The binder covers a patch of strands and loops on a SpoVG family protein from an unclassified Hydrogenobaculum, where aromatic side chains lie among charged ones. Every structure and outcome here is computed: the effects of mutations are inferred from a predicted interface, not measured.

Target sequence: MNVYIEKFYSFEVDYRNYRVLGYVDVKLENAVRLKYIKVLQNKLDNSVFLQMPTCKDSKKPFFELLDQNITEYIKQNVLKMLSENL

Starting binder: GLYSNEEAIEILDAYKYAFADELYTLLDLPPEEAQRIGRQASRIFDKNVREVKKNSNSKFAKRKVKELKKEAKKLLKEVKKEVKAQ

The two are predicted to dock like this:
């Protein structure tokens, strides 16, 4: 699967147990653009995790990635991008 | 780097989305306060978009993006303090 990070919007917000690092737009297989995926960091172990855009009324994501390998591919590409900016 | 006006507008729209998303995460604000903050943010973002549309200078567009990001973060910090004071 081809994953391309199109844009990262750095927007840091500090919360009690985690911090938001920003939002990312990705393109999958040159066919699907997923916009505004939130990038978060756990404050305890500094691990990075993703959150799909969420409907504010229902608190449910607008879409879900059912294959966790896709989520992992996106996460690894985000981590690579973040390390290149450090 | 050179921003096109469309790129600058897209970036400004992304930060408007990021601000609104984090505002909803932080807050169970009274409706009047939520409307006031939403109007303030909307005015700031819309003003910057109009200015970028009028001026095709990429340094100007990049500066407006940086200023907007800073103002949005400042507004979120103010909201965060108000919620904690309640």
């Amino acid at each position: 699967m081809n994953v391309y990070i199109e844009k990262f919007y750095s927007f840091e917000v500090d919360y009690r147990n985690y911090r938001v690092l920003g939002y990312v737009d990705v393109k999958l297989e040159n066919a699907v653009r997923l916009k505004y995926i939130k990038v978060l960091q756990n404050k305890l172990d500094n691990s990075v995790f993703l959150q799909m855009p969420t409907c504010k009324d229902s608190k449910k994501p607008f879409f879900e990635l059912l294959d966790q390998n896709i989520t992992e591919y996106i996460k690894q590409n985000v981590l690579k991008m973040l390390s290149e900016n450090l | 780097g050179l921003y096109s006006n469309e790129e600058a507008i897209e970036i400004l729209d992304a930060y408007k989305y990021a601000f609104a998303d984090e505002l909803y995460t932080l807050l169970d604000l009274p409706p009047e306060e939520a409307q006031r903050i939403g109007r303030q943010a909307s005015r700031i973002f819309d003003k910057n978009v109009r200015e970028v549309k009028k001026n095709s200078n990429s340094k100007f567009a990049k500066r407006k993006v940086k200023e907007l990001k800073k103002e949005a973060k400042k507004l979120l910090k103010e909201v965060k303090k108000e919620v904690k004071a309640q």

The starting binder, our initial lead, lays its first helix across this patch, with further contacts from its third. Mutations always refer to the binder, and each design is built on and compared with the current lead.

## Aspartate at 14

Problem: In the first helix, Ala14 packs against the target's Tyr9 and Tyr36. What does Ala14→Asp do?

Solution: The design underperforms badly in silico, with no reliable binding pose. Burying a charge against aromatic rings is probably costly.

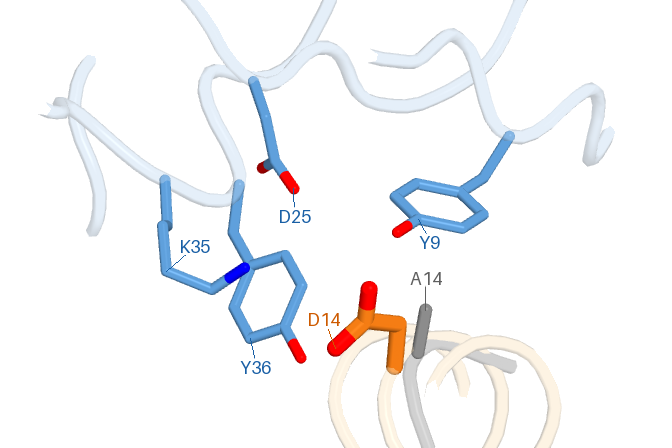
Ala14→Asp laid onto the lead's pose, with the old side chain gray, the new one orange, and target residues, including Tyr9 and Tyr36, blue. Throughout, dashed lines are the polar contacts of just the one model drawn; a bond that most other predictions lack is treated as absent in the text.

## Tryptophan at 14

Problem: Would Ala14→Trp suit the same two target tyrosines?

Solution: It comes out far behind in the prediction, again without a dependable pose. Together, these results suggest a space that fits little more than a methyl group.

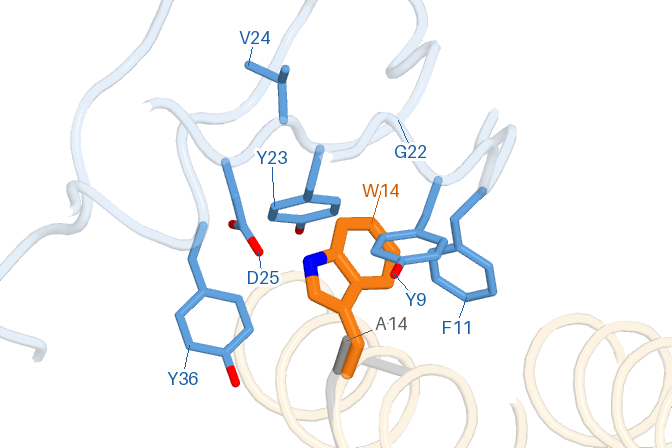
Ala14→Trp with the target's Tyr9, Tyr23 and Tyr36.

## Glycine at 41

Problem: Ala41, in the second helix, makes no lasting target contact. Does Ala41→Gly matter?

Solution: The modelled interface improves, and this becomes the current lead. Gly41 makes no steady contact either. Binder Lys73 gains packing against target Glu12, but the link to the mutation is unclear.

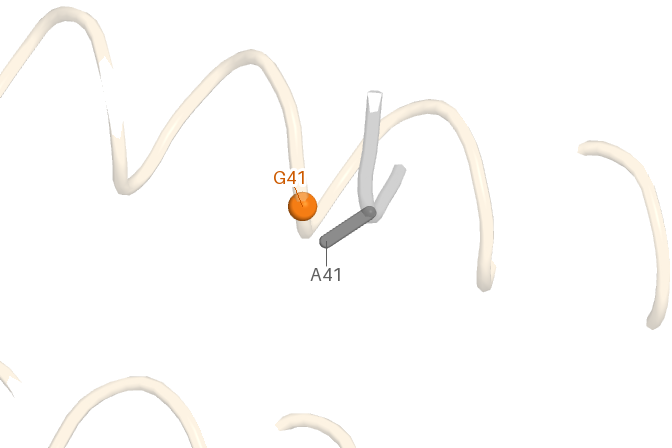
Ala41→Gly, with no target residue close enough to draw.

## Aspartate at 20

Problem: Ala20, in the first helix, only grazes the target's Lys56. How does Ala20→Asp fare?

Solution: It is predicted to bind more weakly. Asp20 also just brushes the lysine, forming no salt bridge. Aspartate's poor fit to helices may contribute.

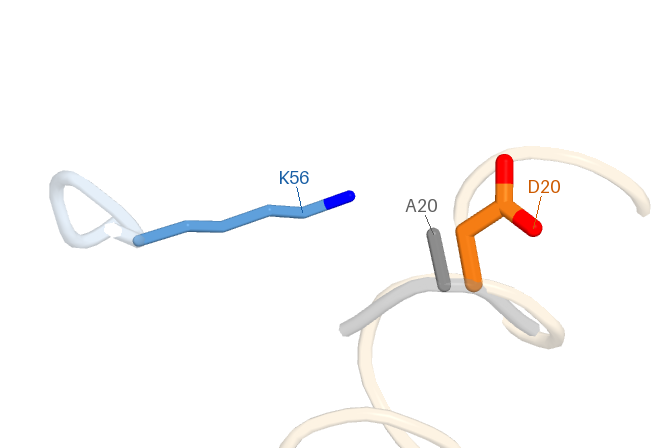
Ala20→Asp beside the target's Lys56.

## Methionine at 25

Problem: Thr25, further along that helix, lightly touches the target's Tyr15, Tyr18 and Lys38. What follows from Thr25→Met?

Solution: The design underperforms in silico. Met25 merely skims the tyrosines, although binder Glu22 gains packing on target Tyr15. The longer side chain apparently gains little while giving up a hydroxyl.

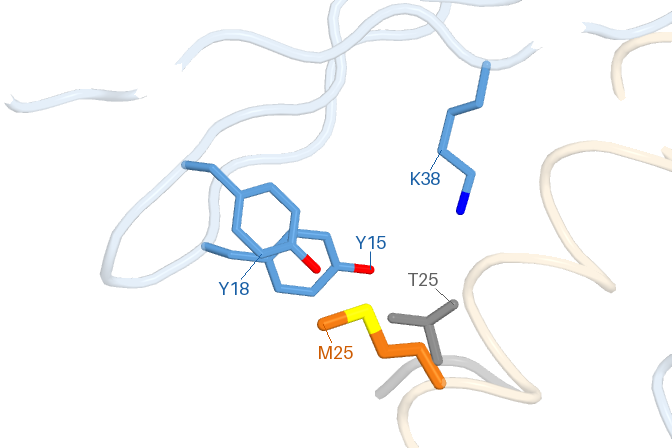
Thr25→Met with the target's Tyr15, Tyr18 and Lys38.

## Positions 17, 24 and 26

Problem: On the first helix, Tyr17 packs on the target's Tyr23 and Tyr36, Tyr24 on its Lys56, and Leu26 on its Tyr15. What about Tyr17→Met/Tyr24→Asn/Leu26→Met?

Solution: The modelled interface deteriorates. Met17 keeps only target Tyr36, while the other two retain their partners and Asn24 adds a hydrogen bond to target Lys59. Losing aromatic surface may hurt, but no single mutation can be blamed.

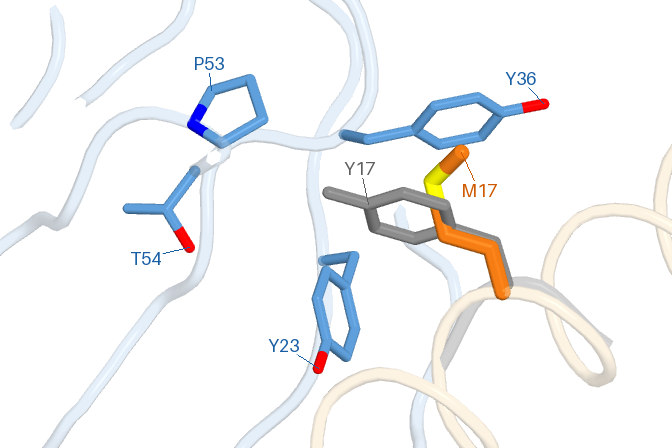
Tyr17→Met with the target's Tyr23, Tyr36 and Pro53.

## Positions 17, 26 and 76

Problem: Tyr17 and Leu26 rest on target tyrosines, and Leu76, in the third helix, on target Phe11. How does Tyr17→Ile/Leu26→Gly/Leu76→Met compare?

Solution: Predicted binding is much weaker. Ile17 loses target Tyr23, Gly26 hardly reaches target Tyr15, and Met76 moves to target Val13. Thinner packing and a helix loosened by glycine could both contribute.

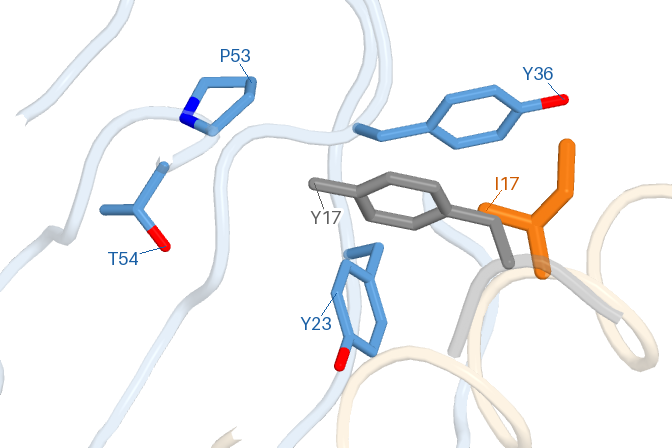
Tyr17→Ile with the target's Tyr23, Tyr36 and Pro53.

## Leucine at 18

Problem: Ala18 sits mid-interface against the target's Phe11 and Tyr23. What is the effect of Ala18→Leu?

Solution: The design falls far behind in the prediction and has no convincing pose. Leucine suits aromatic neighbours chemically, so its bulk is the likely obstacle.

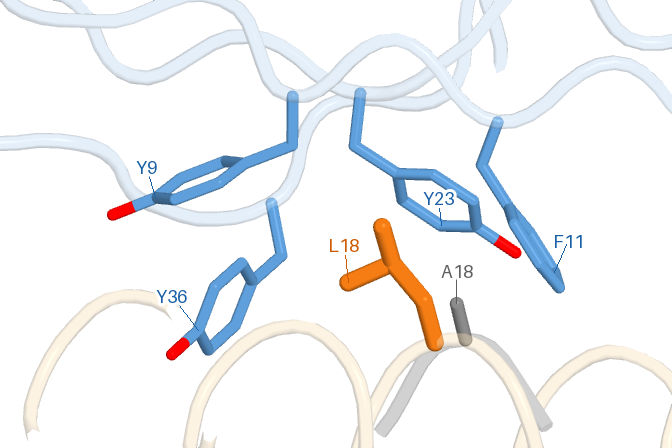
Ala18→Leu with the target's Phe11 and Tyr23.

## Positions 14, 73 and 76

Problem: Ala14 meets two target tyrosines, Lys73 and Leu76 pack on target Phe11, and Lys73 forms a salt bridge with target Glu12. What does Ala14→Asp/Lys73→Gln/Leu76→Trp do?

Solution: It underperforms severely in silico, leaving the pose uncertain. Asp14 did the same alone, so we learn little about the other mutations.

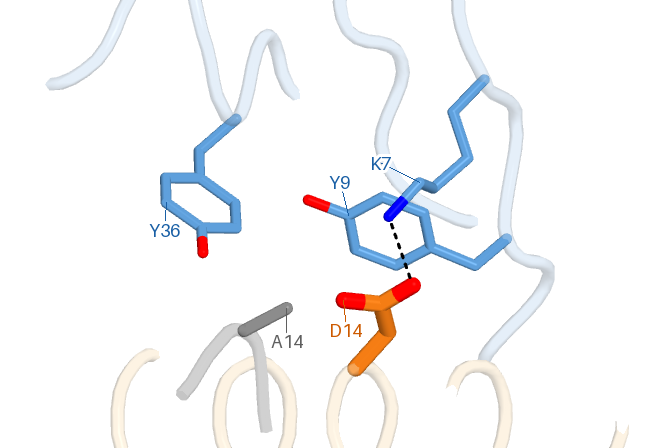
Ala14→Asp with the target's Lys7, Tyr9 and Tyr36.

## Asparagine at 22

Problem: Glu22, in the first helix, packs on the target's Val13, hydrogen-bonds to its Tyr15 and Tyr23, and forms a salt bridge with its Lys38. How does Glu22→Asn fare?

Solution: It is predicted to bind more tightly and becomes the current lead. Asn22 drops the salt bridge but keeps the rest. A neutral amide may be cheaper to bury among these mostly hydrophobic neighbours.

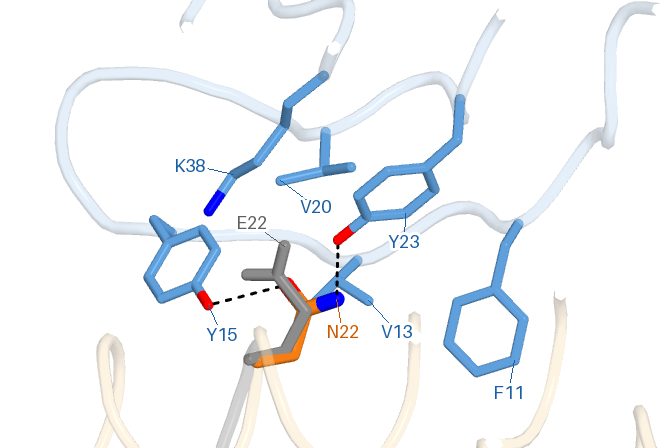
Glu22→Asn with the target's Val13, Tyr15, Tyr23 and Lys38.

## Valine at 22

Problem: Asn22 touches target Val13 and hydrogen-bonds to two target tyrosines. What happens with Asn22→Val?

Solution: The mutation is predicted to impair binding. Val22 keeps the packing but cannot make those hydrogen bonds, and new ones elsewhere apparently do not compensate.

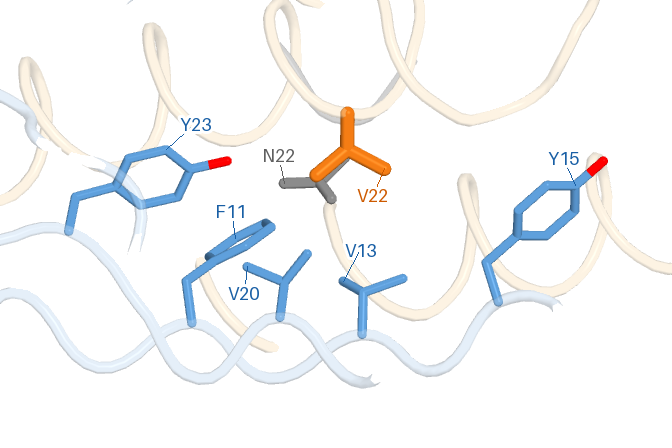
Asn22→Val with the target's Val13, Tyr15 and Tyr23.

## Positions 17, 22 and 72

Problem: Tyr17 and Asn22 each engage two target tyrosines, while Ala72, in the third helix, packs on target Phe11. Where does Tyr17→Lys/Asn22→Leu/Ala72→Ile land?

Solution: The prediction is about level, and the lead stays. The pose shifts: Lys17 keeps target Tyr36, Leu22 packs on target Phe11 and Val13, and Ile72 loses steady contact. Extra packing may offset the missing hydrogen bonds, though the mutations cannot be separated.

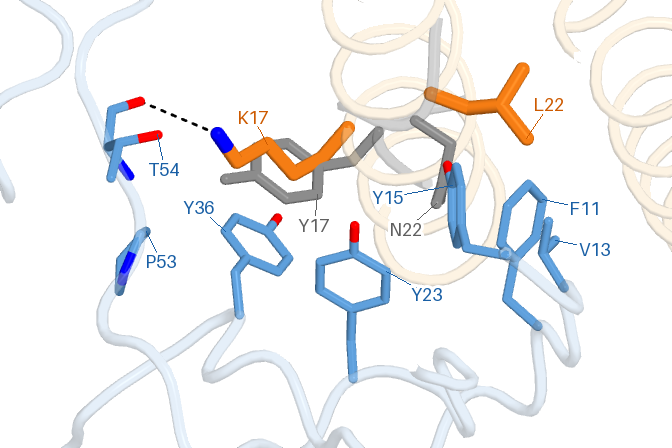
Asn22→Leu and Tyr17→Lys with the target's Phe11, Val13, Tyr23 and Tyr36.

## Phenylalanine at 69

Problem: Lys69, in the third helix, hydrogen-bonds to the target's Ser10 backbone, packs on its Phe11 and pairs with its Glu12. What does Lys69→Phe do?

Solution: The modelled interface deteriorates sharply. Phe69 keeps only the packing, and binder Lys73 also loses its salt bridge to target Glu12. This polar edge probably needs a charged partner.

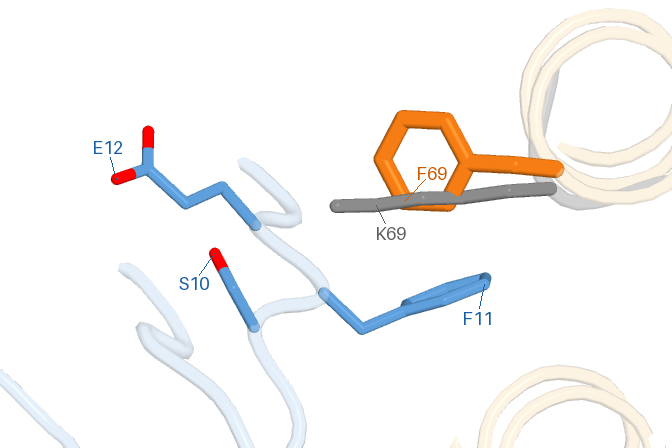
Lys69→Phe with the target's Ser10, Phe11 and Glu12.

## Threonine at 26

Problem: Leu26 leans on the target's Tyr15. Does Leu26→Thr change anything?

Solution: Predicted binding is essentially unchanged, so the lead is kept. Thr26 packs on the same ring. Binder Asn22 loses its hydrogen bond to that tyrosine while Thr25 gains one to target Lys38, so the changes may cancel.

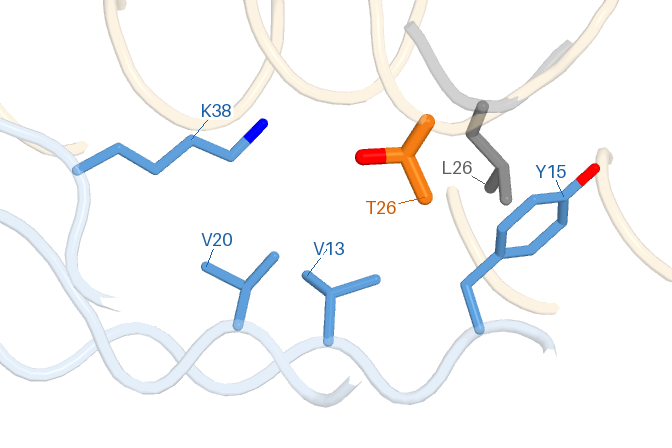
Leu26→Thr with the target's Val13, Tyr15 and Lys38.

## Histidine at 24

Problem: Tyr24 lies against the target's Lys56. How does Tyr24→His compare?

Solution: It comes out far behind in the prediction. His24 still packs on the lysine, so the contacts leave the drop unexplained. Tyrosine's larger, electron-rich ring may suit a positive neighbour better.

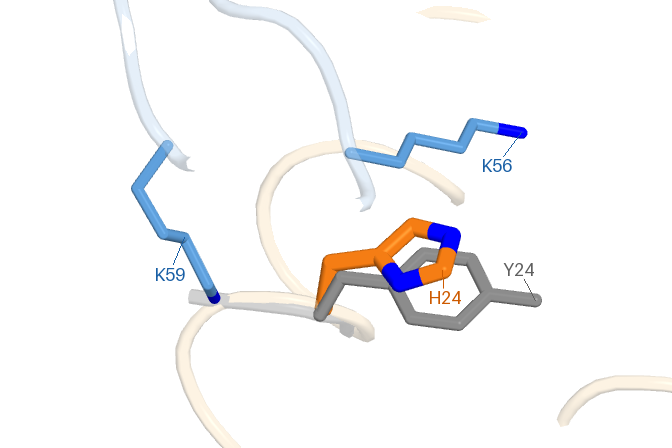
Tyr24→His with the target's Lys56 and Lys59.

## Positions 5, 20 and 73

Problem: Asn5 and Ala20, in the first helix, have no steady target contact, while Lys73 packs on target Phe11 and pairs with target Glu12. What about Asn5→Glu/Ala20→Glu/Lys73→Leu?

Solution: The design outperforms the current lead in silico and replaces it. Glu20 grazes target Lys56, and Glu5 and Leu73 make no lasting contact. The pose shifts, giving binder Glu10 a salt bridge to target Lys35 and binder Tyr15 a hydrogen bond to the target's Ser10 backbone. This reseating may explain the gain, which cannot be assigned to one mutation.

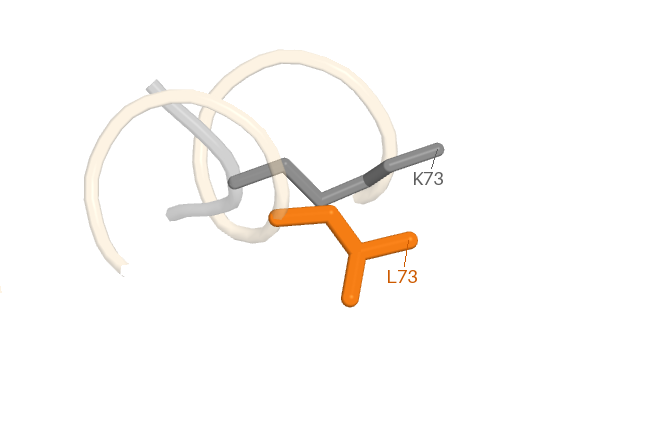
Lys73→Leu, with the old binder laid onto the new pose and no target residue close enough to draw.

## Positions 10, 14 and 44

Problem: Glu10 pairs with target Lys35 but lies near the like-charged target Asp25. Ala14 packs on target Tyr9, and Ile44, in the second helix, on target Phe11 and Glu12. What does Glu10→Phe/Ala14→Gln/Ile44→Asn do?

Solution: It is predicted to bind far more weakly, with no trustworthy pose. Crowding at position 14 would fit earlier results, but removing the salt bridge or the isoleucine could also matter.

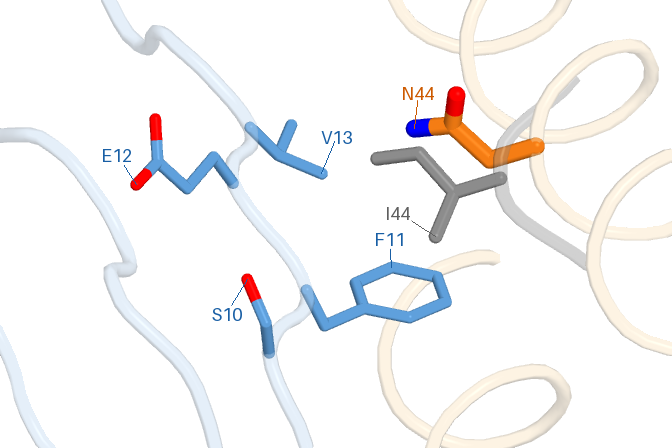
Ile44→Asn laid onto the lead's pose, with the target's Phe11, Glu12 and Val13.

## Isoleucine at 29

Problem: Leu29, in the loop after the first helix, packs on the target's Tyr15. How does Leu29→Ile fare?

Solution: The modelled interface deteriorates markedly. Ile29 loses steady contact, the pose shifts, and the bonds from binder Glu10 and Tyr15 to target Lys35 and Ser10 disappear. Leucine's shape may help hold the binder in place.

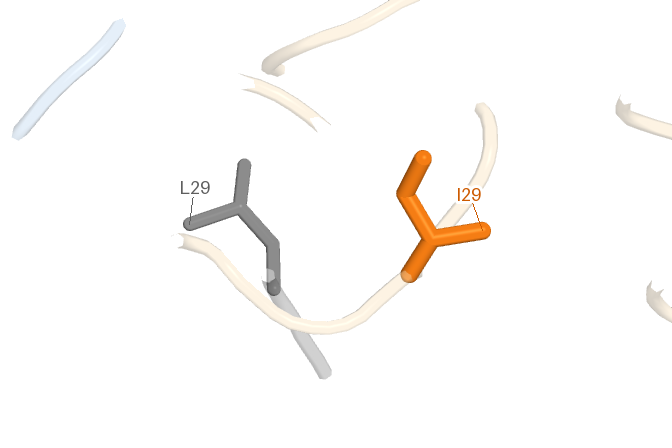
Leu29→Ile, with the old binder laid onto the new pose and no target residue close enough to draw.

## What this target wants

The best design carries Asn5→Glu/Ala20→Glu/Glu22→Asn/Ala41→Gly/Lys73→Leu. It far outperforms the starting binder in silico, and its interface is confidently predicted.

Final binder: GLYSEEEAIEILDAYKYAFEDNLYTLLDLPPEEAQRIGRQGSRIFDKNVREVKKNSNSKFAKRKVKELKKEALKLLKEVKKEVKAQ

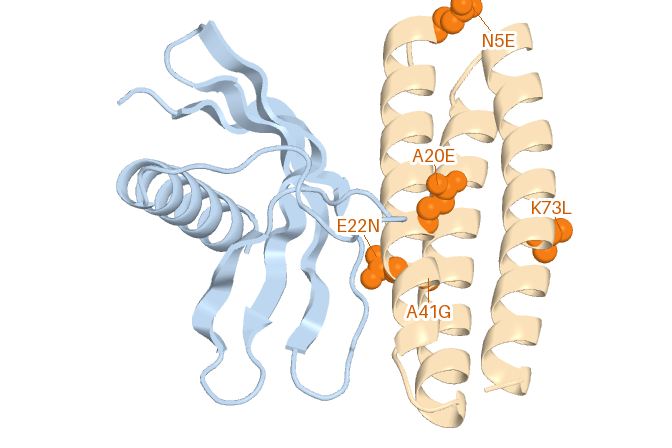
The final complex, with the target pale blue, the binder pale orange, and side chains that differ from the start as orange spheres.

The predictions favor a first helix fitted closely to the target's aromatic residues: small alanines at binder positions 14 and 18, flanked by Tyr15 and Tyr17. They favor neutral, hydrogen-bonding Asn22 facing the target's Tyr15 and Tyr23, Tyr24 against its Lys56, and Leu29 against its Tyr15. Position 26 tolerates threonine.

Around this core, the binder's Glu10, Asp21 and Asp28 pair with the target's Lys35, Lys38 and Lys59. The second helix adds hydrophobic packing through Ile37 and Ile44, plus hydrogen bonds to the target's loop backbone, though these were not tested individually.

The predictions disfavor bulk or charge at 14, bulk at 18, aspartate at 20, valine at 22, histidine at 24, methionine at 25, isoleucine at 29, and phenylalanine in place of Lys69.